# Reading a minibinder interface, step by step

The target is a putative FMN-binding domain-containing protein from Aspergillus.

Target sequence: MDWLILSDNLIGYQPQRINTRLRAHIARQNPQSKAIIDSLKDSNSTSGSQLSQEVMILFTSPHHHYVTPKFYTETKPVTGKVAPTWNYSTVQVYGTATVYFDPDVKETGEFLDKQLRDLSDHCESDIMGFTGEEGREEPWRVDEAPEGYLRVLKRNIVGLSVEVERIEGKVKMSQERKRGDREGVIEGLGRLGTDTAREVARLVRVRGDMRDGHGVGG

Starting minibinder: MEREVEVEVEDARGNRFVVPLTVDDDDPDSRLVVAEITALLEYTDRRGRRRYAAHDGARLVVRLR

This is the structural model for those sequences.
């Protein structure tokens, strides 16, 4: 999971004409799903229609933290020109979204079948290592679930397909701060004693060291 | 006029996160929708191989009128 959000391969990746596509599903009972569907119905759009507005698919690293200006131990006492911020990392996937929302339309069921199958097959093989090869366990397949159960499940989700037009990323780990400020952030986060603060402190150090290595010939 | 802002969002479970947004001052009546999704990204890696990446907890962000 975290490699997708923090992967340098995706941040700065050129989503050229190389068939980068995002498929997703959303719980139908979600008020946000209703808002999306109502927007399409208001424009007389049917299932399988595009939203007129560009969408962003946001992947957020679980390693994010508020940073108090009190941690800026170099700048705060000298100029006082400090402000609160967050340290975080995201990947932003922008594109045009097609929404499959009518469960009584054949195309919706076909999209959701493929989405569920491809997602499950990937997770079983890539995350669990269940390939059925070389003594590895057999994967679970969506087709093993009762057909009636799958039918009900598909009626309770909305499908989304995004034709990806660009991928951007942001790493904000105090790497732009002066060395003394970064050390203050690292020390301050370390005193909090939470796993999240500890990992953000580690990332502040890593990103700061990368910046210093480029700037000082290191 | 478009500008980038950072918005702190809290989901239904109480998790807080930051959303980097582009806002358009010429469209103040637009509605921001943020929906949790289960996503499967298909892409080509640096070595030219077709890859999937799965993520539960990605978010769809869109402005609706």
């Amino acid at each position: 999971m975290d490699w997708l959000i923090l992967s340098d391969n995706l941040i700065g990746y050129q989503p050229q004409r190389i068939n980068t596509r995002l498929r997703a599903h959303i719980a139908r009972q979600n008020p946000q799903s209703k808002a999306i569907i109502d927007s399409l119905k208001d424009s007389n759009s049917t299932s399988g229609s595009q939203l007129s507005q560009e969408v962003m698919i946001l992947f957020t690293s679980p390693h994010h933290h508020y940073v108090t200006p009190k941690f800026y131990t170099e700048t705060k006492p000298v100029t006082g020109k400090v402000a609160p911020t967050w340290n975080y990392s995201t990947v932003q996937v922008y594109g045009t979204a097609t929404v499959y929302f009518d469960p009584d339309v054949k195309e919706t069921g076909e999209f959701l079948d493929k989405q569920l199958r491809d997602l499950s097959d990937h997770c079983e093989s890539d995350i669990m290592g269940f390939t059925g090869e070389e003594g590895r366990e057999e994967p679970w397949r969506v087709d093993e679930a009762p057909e009636g159960y799958l039918r009900v499940l598909k009626r309770n989700i909305v499908g989304l397909s995004v034709e990806v037009e660009r991928i951007e990323g942001k790493v904000k780990m105090s790497q732009e701060r002066k060395r003394g400020d970064r050390e203050g952030v690292i020390e301050g986060l370390g005193r909090l004693g939470t796993d999240t603060a500890r990992e953000v402190a580690r990332l502040v150090r890593v990103r700061g060291d990368m910046r210093d290595g480029h700037g000082v010939g290191g | 006029m478009e500008r980038e802002v950072e918005v702190e969002v809290e989901d239904a479970r109480g998790n807080r996160f930051v959303v980097p947004l582009t806002v358009d001052d010429d469209d103040p009546d637009s509605r921001l929708v943020v929906a949790e999704i289960t996503a499967l990204l298909e892409y080509t890696d640096r070595r030219g191989r077709r890859r999937y990446a799965a993520h539960d907890g990605a978010r769809l962000v869109v402005r609706l009128r």

All structures and outcomes here come from a model's predictions rather than from experiments.

## Step 1

What happens when the binder takes A to L at position 35, E to M at position 42 and L to V at position 64? A35 rests on target Q32, E42 pairs its backbone with target R21, and L64 lies against target A35, I36 and S39.

The combination is predicted to be very harmful, so the starting design remains the baseline. The model cannot place the variant reliably, leaving no new contacts to read. Leucine may be too bulky at position 35, but no replacement is isolated.

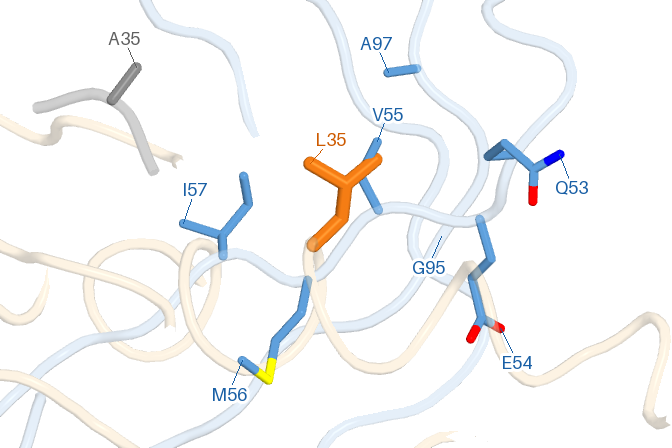
A to L at position 35, overlaid on the earlier pose near target V55 and I57, with the old side chain gray, the new one orange and the target blue. Only one of the repeated predictions is pictured each time, with dashes for its possible hydrogen bonds; the text counts only contacts that most of the models share.

## Step 2

How does the binder fare with D to R at position 24 and L to A at position 60? D24 has no lasting target contact, while L60 sits against hydrophobic target V55, I57 and L160.

The modelled interaction gets stronger, and both replacements enter the baseline. R24 forms a salt bridge with target E54, though it also approaches the like-charged target R166. A60 only grazes the target, while binder V7, V9 and D11 gain contact with target L58, T60 and H64, respectively. These gains may outweigh the lost leucine packing.

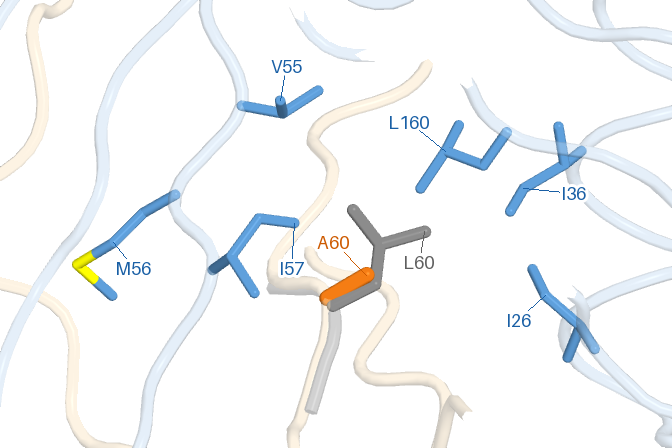
L to A at position 60, beside target V55, I57 and L160.

## Step 3

What follows from V to K at position 19, A to E at position 35 and A to L at position 60? Binder V19 touches target Y88 and T90, A35 meets target I26 and Q32, and A60 skims target M56, I57 and L160.

The modelled interaction gets much weaker, and the baseline stands. No trustworthy pose emerges. Since the starting design docks with L60, the likelier problem is putting charges where small nonpolar residues were packed.

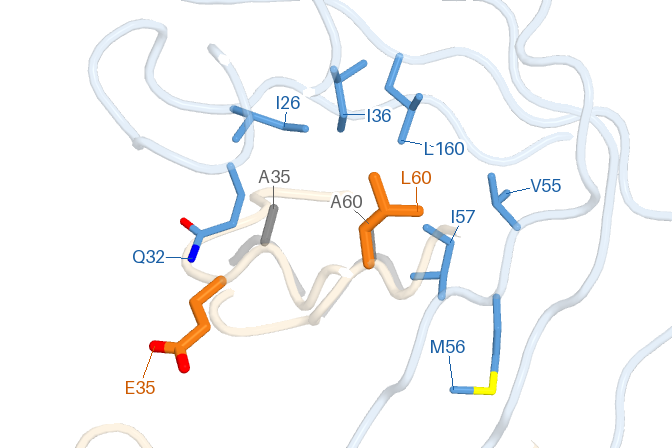
A to L at position 60 and A to E at position 35, with target I26, Q32 and I57.

## Step 4

Binder I37 packs against target A24, I26 and I57, and binder H55 against target F59. What comes of I to V at position 37 with H to D at position 55?

This pair is predicted to be helpful and is carried forward. V37 keeps target A24 and I26 but no longer reaches I57, and D55 still touches target F59. Farther away, binder Y43 gains target L6. The smaller side chains may let the binder settle better, though the contacts give no clear explanation.

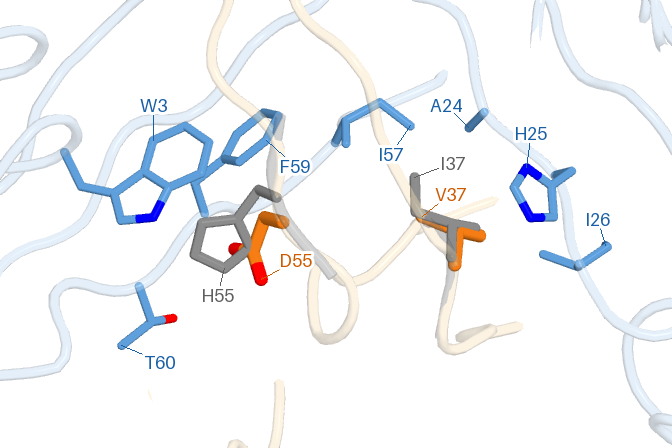
I to V at position 37 and H to D at position 55, with target A24, I26, I57 and F59.

## Step 5

What is the effect of V to A at position 9, D to Q at position 25 and V to W at position 62? Binder V9 touches target T60, D25 has no stable partner, and V62 touches target I36.

The set is predicted to be severely harmful and is dropped. A9 loses target T60, and Q25 finds no partner. W62 spreads across target I36, L51 and V55, but binder L64 loses I36. The large ring may displace its neighbor, so extra contact need not mean a better fit.

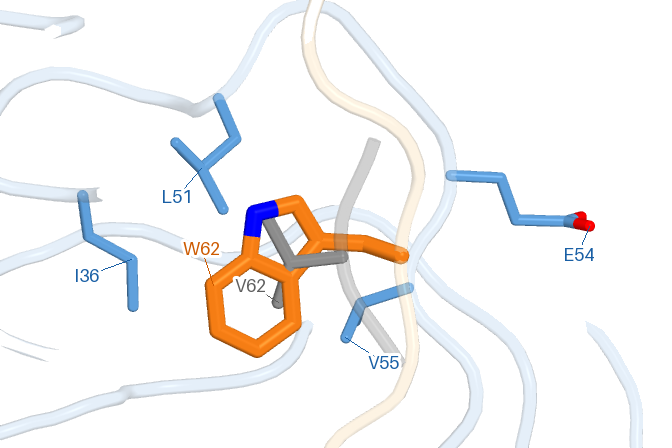
V to W at position 62, among target I36, L51 and V55.

## Step 6

How do D to E at position 11, L to V at position 21 and L to M at position 40 work out? Binder D11 touches target H64, and L21 covers target M56, L58 and Q92. Binder L40 pairs its backbone with target R23 and packs against target D118 and L119.

Together they are predicted to be harmless, but bring no gain, so the baseline stays. E11 and M40 keep the old contacts, while V21 gives up target Q92. Each replacement preserves charge or hydrophobic character, which probably explains the tolerance.

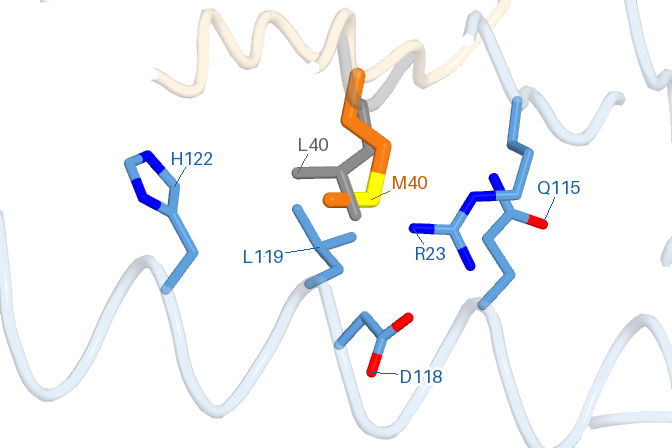
L to M at position 40, near target R23, D118 and L119.

## Step 7

Binder V19 lies on target Y88 and T90, and binder V37 on target A24 and I26. Where do V to A at position 19 and V to M at position 37 lead?

The modelled interaction gets weaker, and neither is kept. A19 trades its partners for target L58, while M37 extends to target I57 and L160. Binder V7, V9 and D11 lose their packing. Removing bulk in one place and adding it in another may shift the binder's strands.

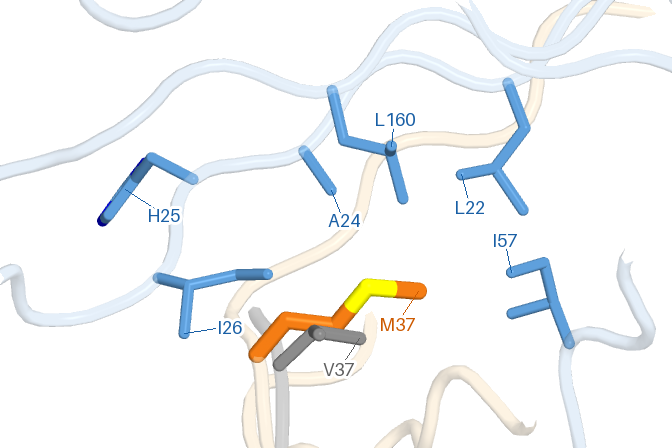
V to M at position 37, with target A24, I26, I57 and L160.

## Step 8

What about V to L at position 9, V to Y at position 19 and D to E at position 26? Binder V9 meets target T60, V19 meets target Y88 and T90, and D26 brushes target Q53.

These replacements are predicted to be harmful, leaving the baseline unchanged. L9 keeps target T60, and E26 has no steady partner. Y19 hydrogen-bonds to target H64 and keeps Y88, but loses T90. Nearby, binder F17 loses target Y88 and binder P20 loses its backbone bond to target K170, suggesting that tyrosine crowds this strand.

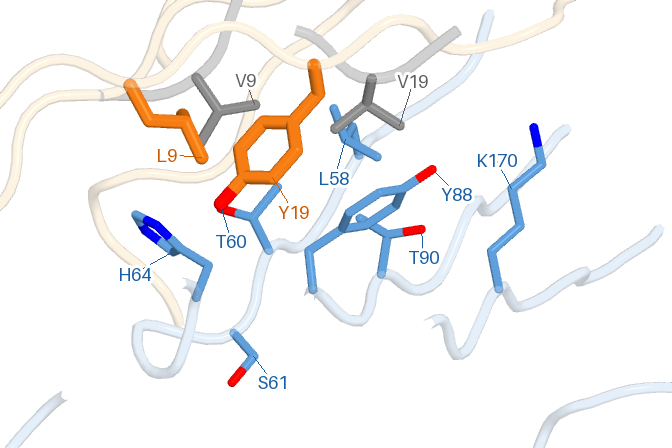
V to Y at position 19 and V to L at position 9, near target T60, H64 and Y88.

## Step 9

What results from L to V at position 21, E to R at position 36 and A to L at position 60? Binder L21 contacts target M56, L58 and Q92. Binder E36 only grazes target I26 and N30, as A60 does target M56, I57 and L160.

The modelled interaction gets stronger, making this the baseline. L60 again packs against target V55, I57 and L160, V21 keeps target M56 and L58, and R36 stays marginal. Binder E2 gains a salt bridge with target R166, though binder R24 loses its packing on target E54. Refilling the hydrophobic patch plausibly helps, but the credit cannot be divided.

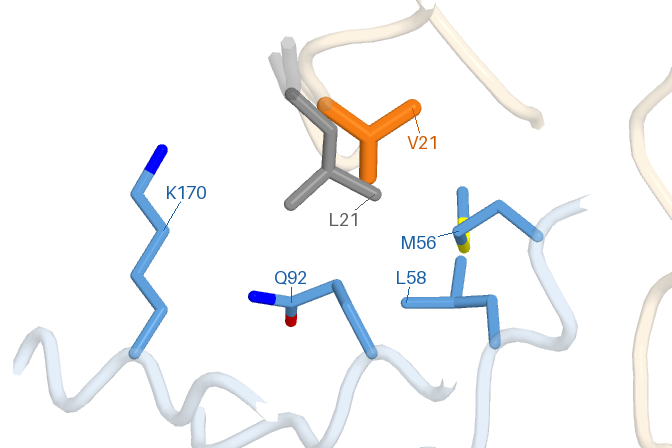
L to V at position 21, beside target M56, L58 and Q92.

## Step 10

How does the binder respond to V to Y at position 33, R to Q at position 46 and V to K at position 62? V33 touches target Q32, R46 hydrogen-bonds to the backbone of target D8, and V62 touches target V55.

A much weaker modelled interaction rules this variant out. Y33 adds target A35, but Q46 loses the hydrogen bond. K62 places a charged side chain among hydrophobic target I36, L51 and V55, and binder L64 loses its packing on the target helix. As in step 5, a longer residue at position 62 may push L64 aside.

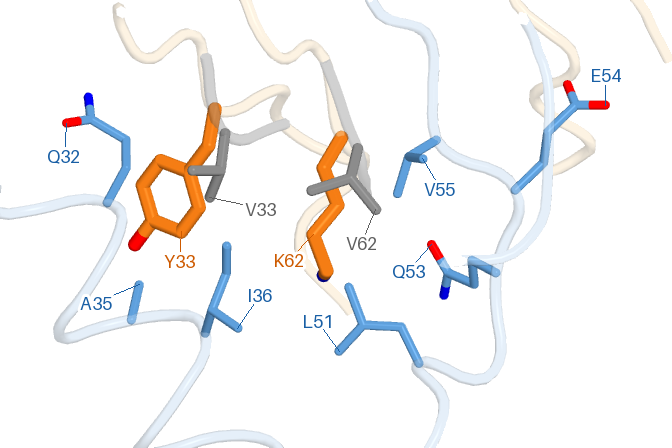
V to K at position 62 and V to Y at position 33, with target Q32, A35, I36, L51 and V55.

## Step 11

Binder V21 rests on target M56 and L58, and binder D55 on target F59. What do V to L at position 21 and D to H at position 55 do?

Restoring these starting residues is predicted to be harmful, so the baseline holds. L21 regains target Q92 and H55 adds target W3. However, binder E2 loses its salt bridge to target R166, and binder V19 loses target L58. The larger side chains may gain local contact at the expense of the overall fit.

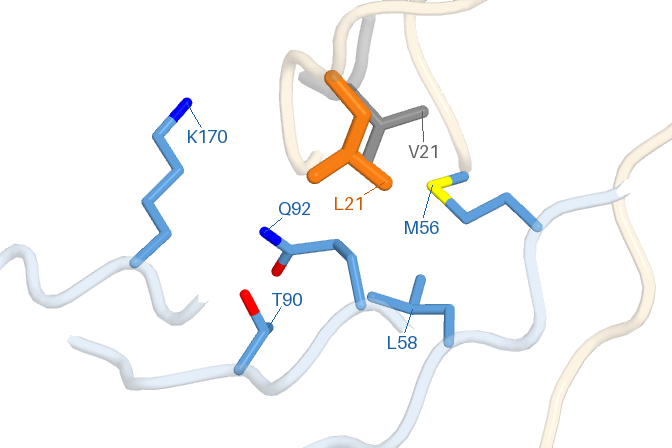
V to L at position 21, facing target M56, L58 and Q92.

## Step 12

What changes with P to Q at position 20, V to F at position 33 and R to A at position 59? The backbones of binder P20 and R59 bond to target K170 and L58, respectively, while binder V33 touches target Q32.

The modelled interaction is essentially unchanged, and the baseline is retained. Q20 adds a backbone bond to target Y88, F33 adds target A35, and A59 still pairs with target L58. Position 59 seems to contribute through its backbone, which alanine supplies too.

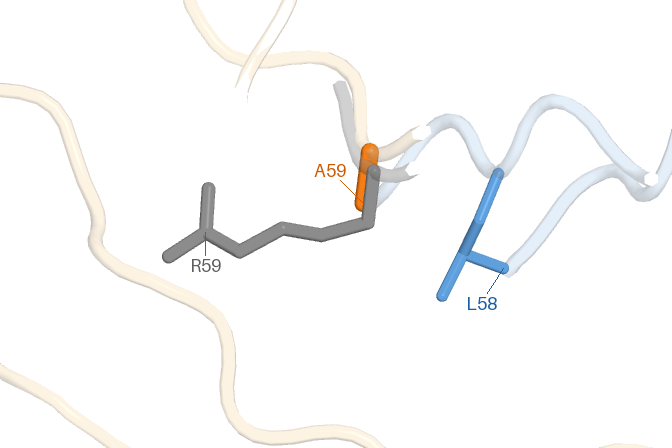
R to A at position 59, next to target L58.

## Step 13

How do V to F at position 33, R to I at position 63 and L to V at position 64 compare with the baseline? Binder V33 contacts target Q32, R63 skims target Q53, and L64 covers target A35, I36 and S39.

They are predicted to be harmless, without earning a place. F33 picks up target A35 as V64 releases it, and I63 packs against target Q53. V64 still holds target I36 and S39, so this replacement alone is unlikely to explain step 1.

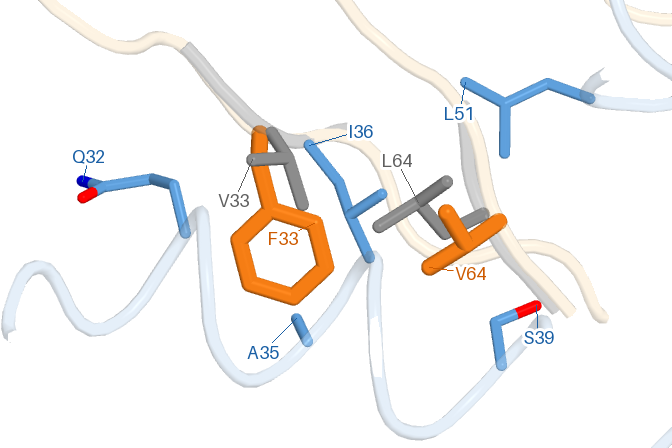
L to V at position 64 and V to F at position 33, along target Q32, A35, I36 and S39.

## Step 14

What comes of V to I at position 19, A to G at position 35 and V to I at position 37? Binder V19 touches target L58, Y88 and T90, A35 touches target Q32, and V37 touches target A24 and I26.

The modelled interaction holds level, and nothing is adopted. I19 keeps target Y88 and T90, G35 makes a backbone bond to target Q32, and I37 regains target I57. Keeping position 35 small and the other two β-branched probably preserves the fit.

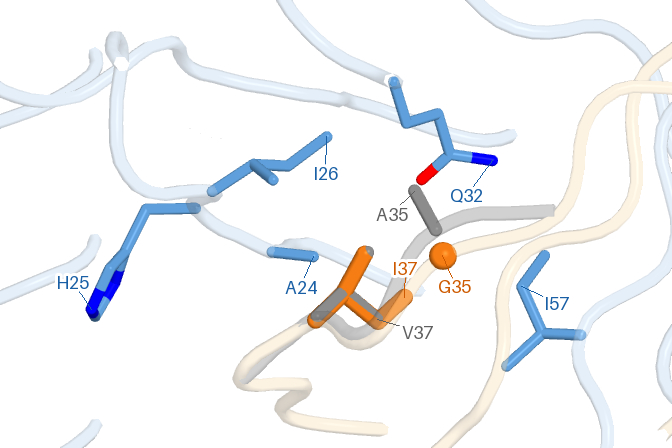
V to I at position 37 and A to G at position 35, with target A24, I26, Q32 and I57.

## Step 15

What follows R to I at position 31, L to P at position 40 and V to F at position 61? Binder R31 brushes target A35. Binder L40 pairs its backbone with target R23 and packs against target D118 and L119, while V61 both pairs with and packs against target M56.

The set is predicted to be highly harmful and is discarded. The model finds no dependable placement. Proline lacks the backbone NH used in strand pairing, making P40 a likely cause, although the bulk of F61 could contribute.

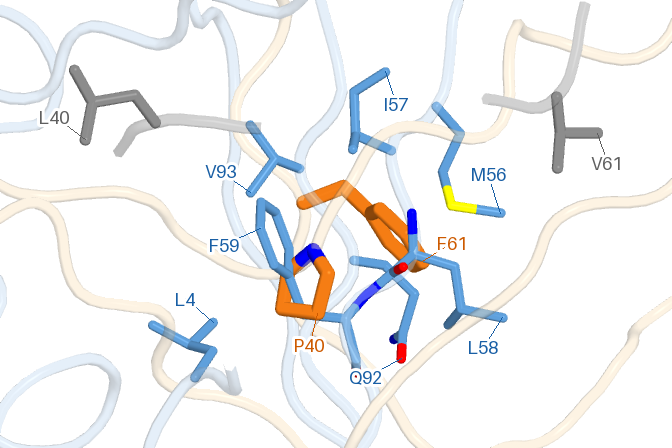
L to P at position 40 and V to F at position 61, overlaid on the earlier pose near target M56, L58 and F59.

## Step 16

How does the binder do with R to D at position 24, D to H at position 55 and R to Q at position 59? R24 lies near the like-charged target R166, D55 touches target F59, and R59 pairs its backbone with target L58.

The modelled interaction gets weaker, so the baseline remains. H55 and Q59 keep the old contacts, while D24 exchanges one possible repulsion for another, with target E54. That may hurt, although H55 is also shared with the weaker variant of step 11.

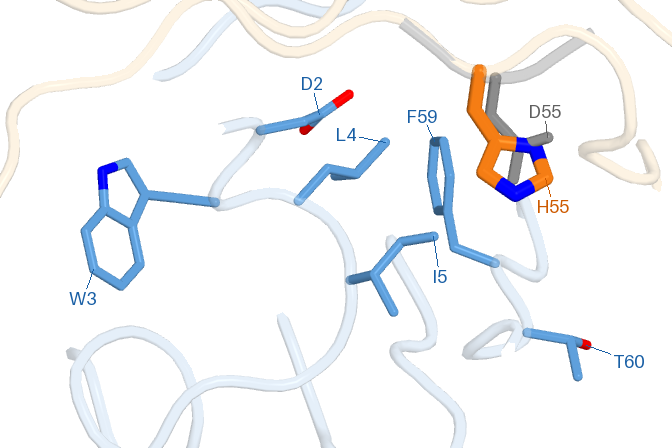
D to H at position 55, near target W3 and F59.

## Step 17

Binder R13 scarcely reaches target T196, and binder Y52 lies against target H122. What is the effect of R to S at position 13 and Y to R at position 52?

The pair is predicted to be harmless but no better, and is left out. S13 has no lasting contact. R52 keeps target H122 and forms a salt bridge with target D118, but also sits near positive target R23. Attraction and repulsion may roughly cancel.

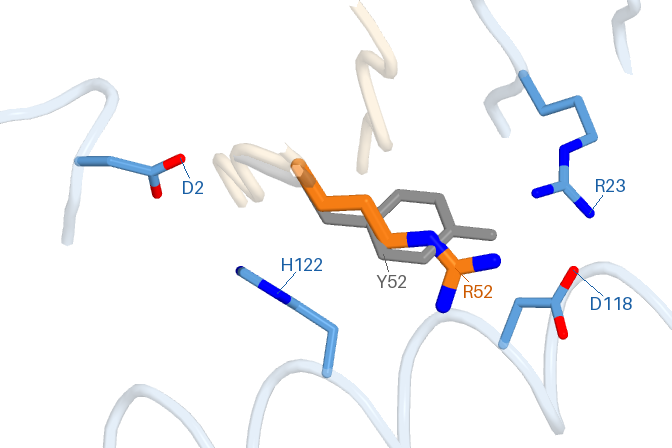
Y to R at position 52, among target R23, D118 and H122.

## Step 18

What happens with R to Q at position 59 and L to F at position 60? Binder R59 pairs its backbone with target L58, and binder L60 packs against target V55, I57 and L160.

The modelled interaction stays about the same, as does the baseline. Q59 preserves the pairing, and F60 extends the packing to target I36, L51 and A97. The patch apparently has room for a ring without rewarding it.

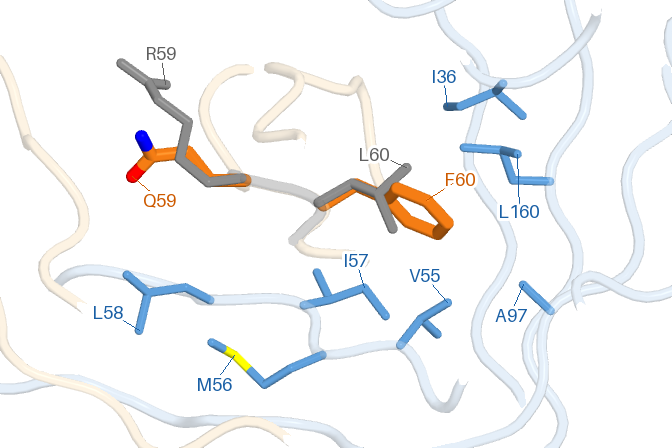
L to F at position 60 and R to Q at position 59, with target V55, I57, L58 and L160.

## What the target asks of a binder

The best design comes from step 9: MEREVEVEVEDARGNRFVVPVTVRDDDPDSRLVVARVTALLEYTDRRGRRRYAADDGARLVVRLR

It carries V21, R24, R36, V37 and D55, with position 60 back at leucine. Its modelled interaction is much stronger than the starting design's, and its interface is confidently predicted.

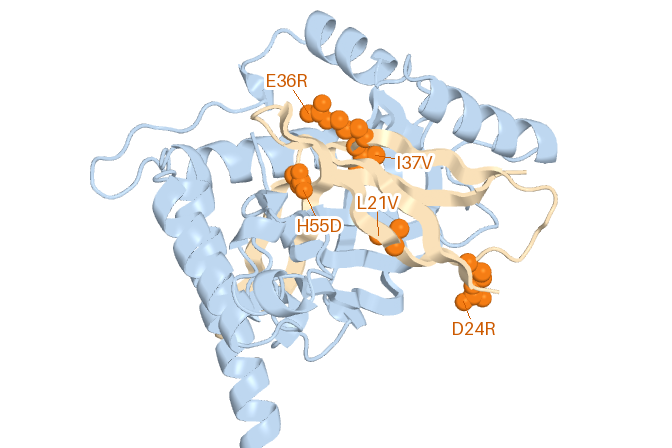
The final complex, with the target pale blue, the binder pale orange and side chains that differ from the start as orange spheres.

The predictions favor a binder that pairs strands with the target. Binder positions 38, 40 and 42 bond to the backbones of target H25, R23 and R21, and positions 59 and 61 to target L58 and M56. Position 59 accepts varied side chains, but proline is best avoided in these pairings.

Around that frame, they favor modest hydrophobic residues: V or I at position 19 against target Y88 and T90, V at 21 against target M56 and L58, and V or I at 37 against target A24 and I26. L or M suits position 40, L or F suits the target's V55, I57 and L160 patch at position 60, and L or V at 64 covers target I36. Binder R24, D55 and R46 are worth retaining, as is A or G at position 35.

Variants fare poorly with larger residues at position 35, W or K at 62, or K, A or Y at 19. Because every step combines replacements, these preferences are inferences, but they point toward preserving strand pairing and the neighbors' packing over adding bulk for extra contact.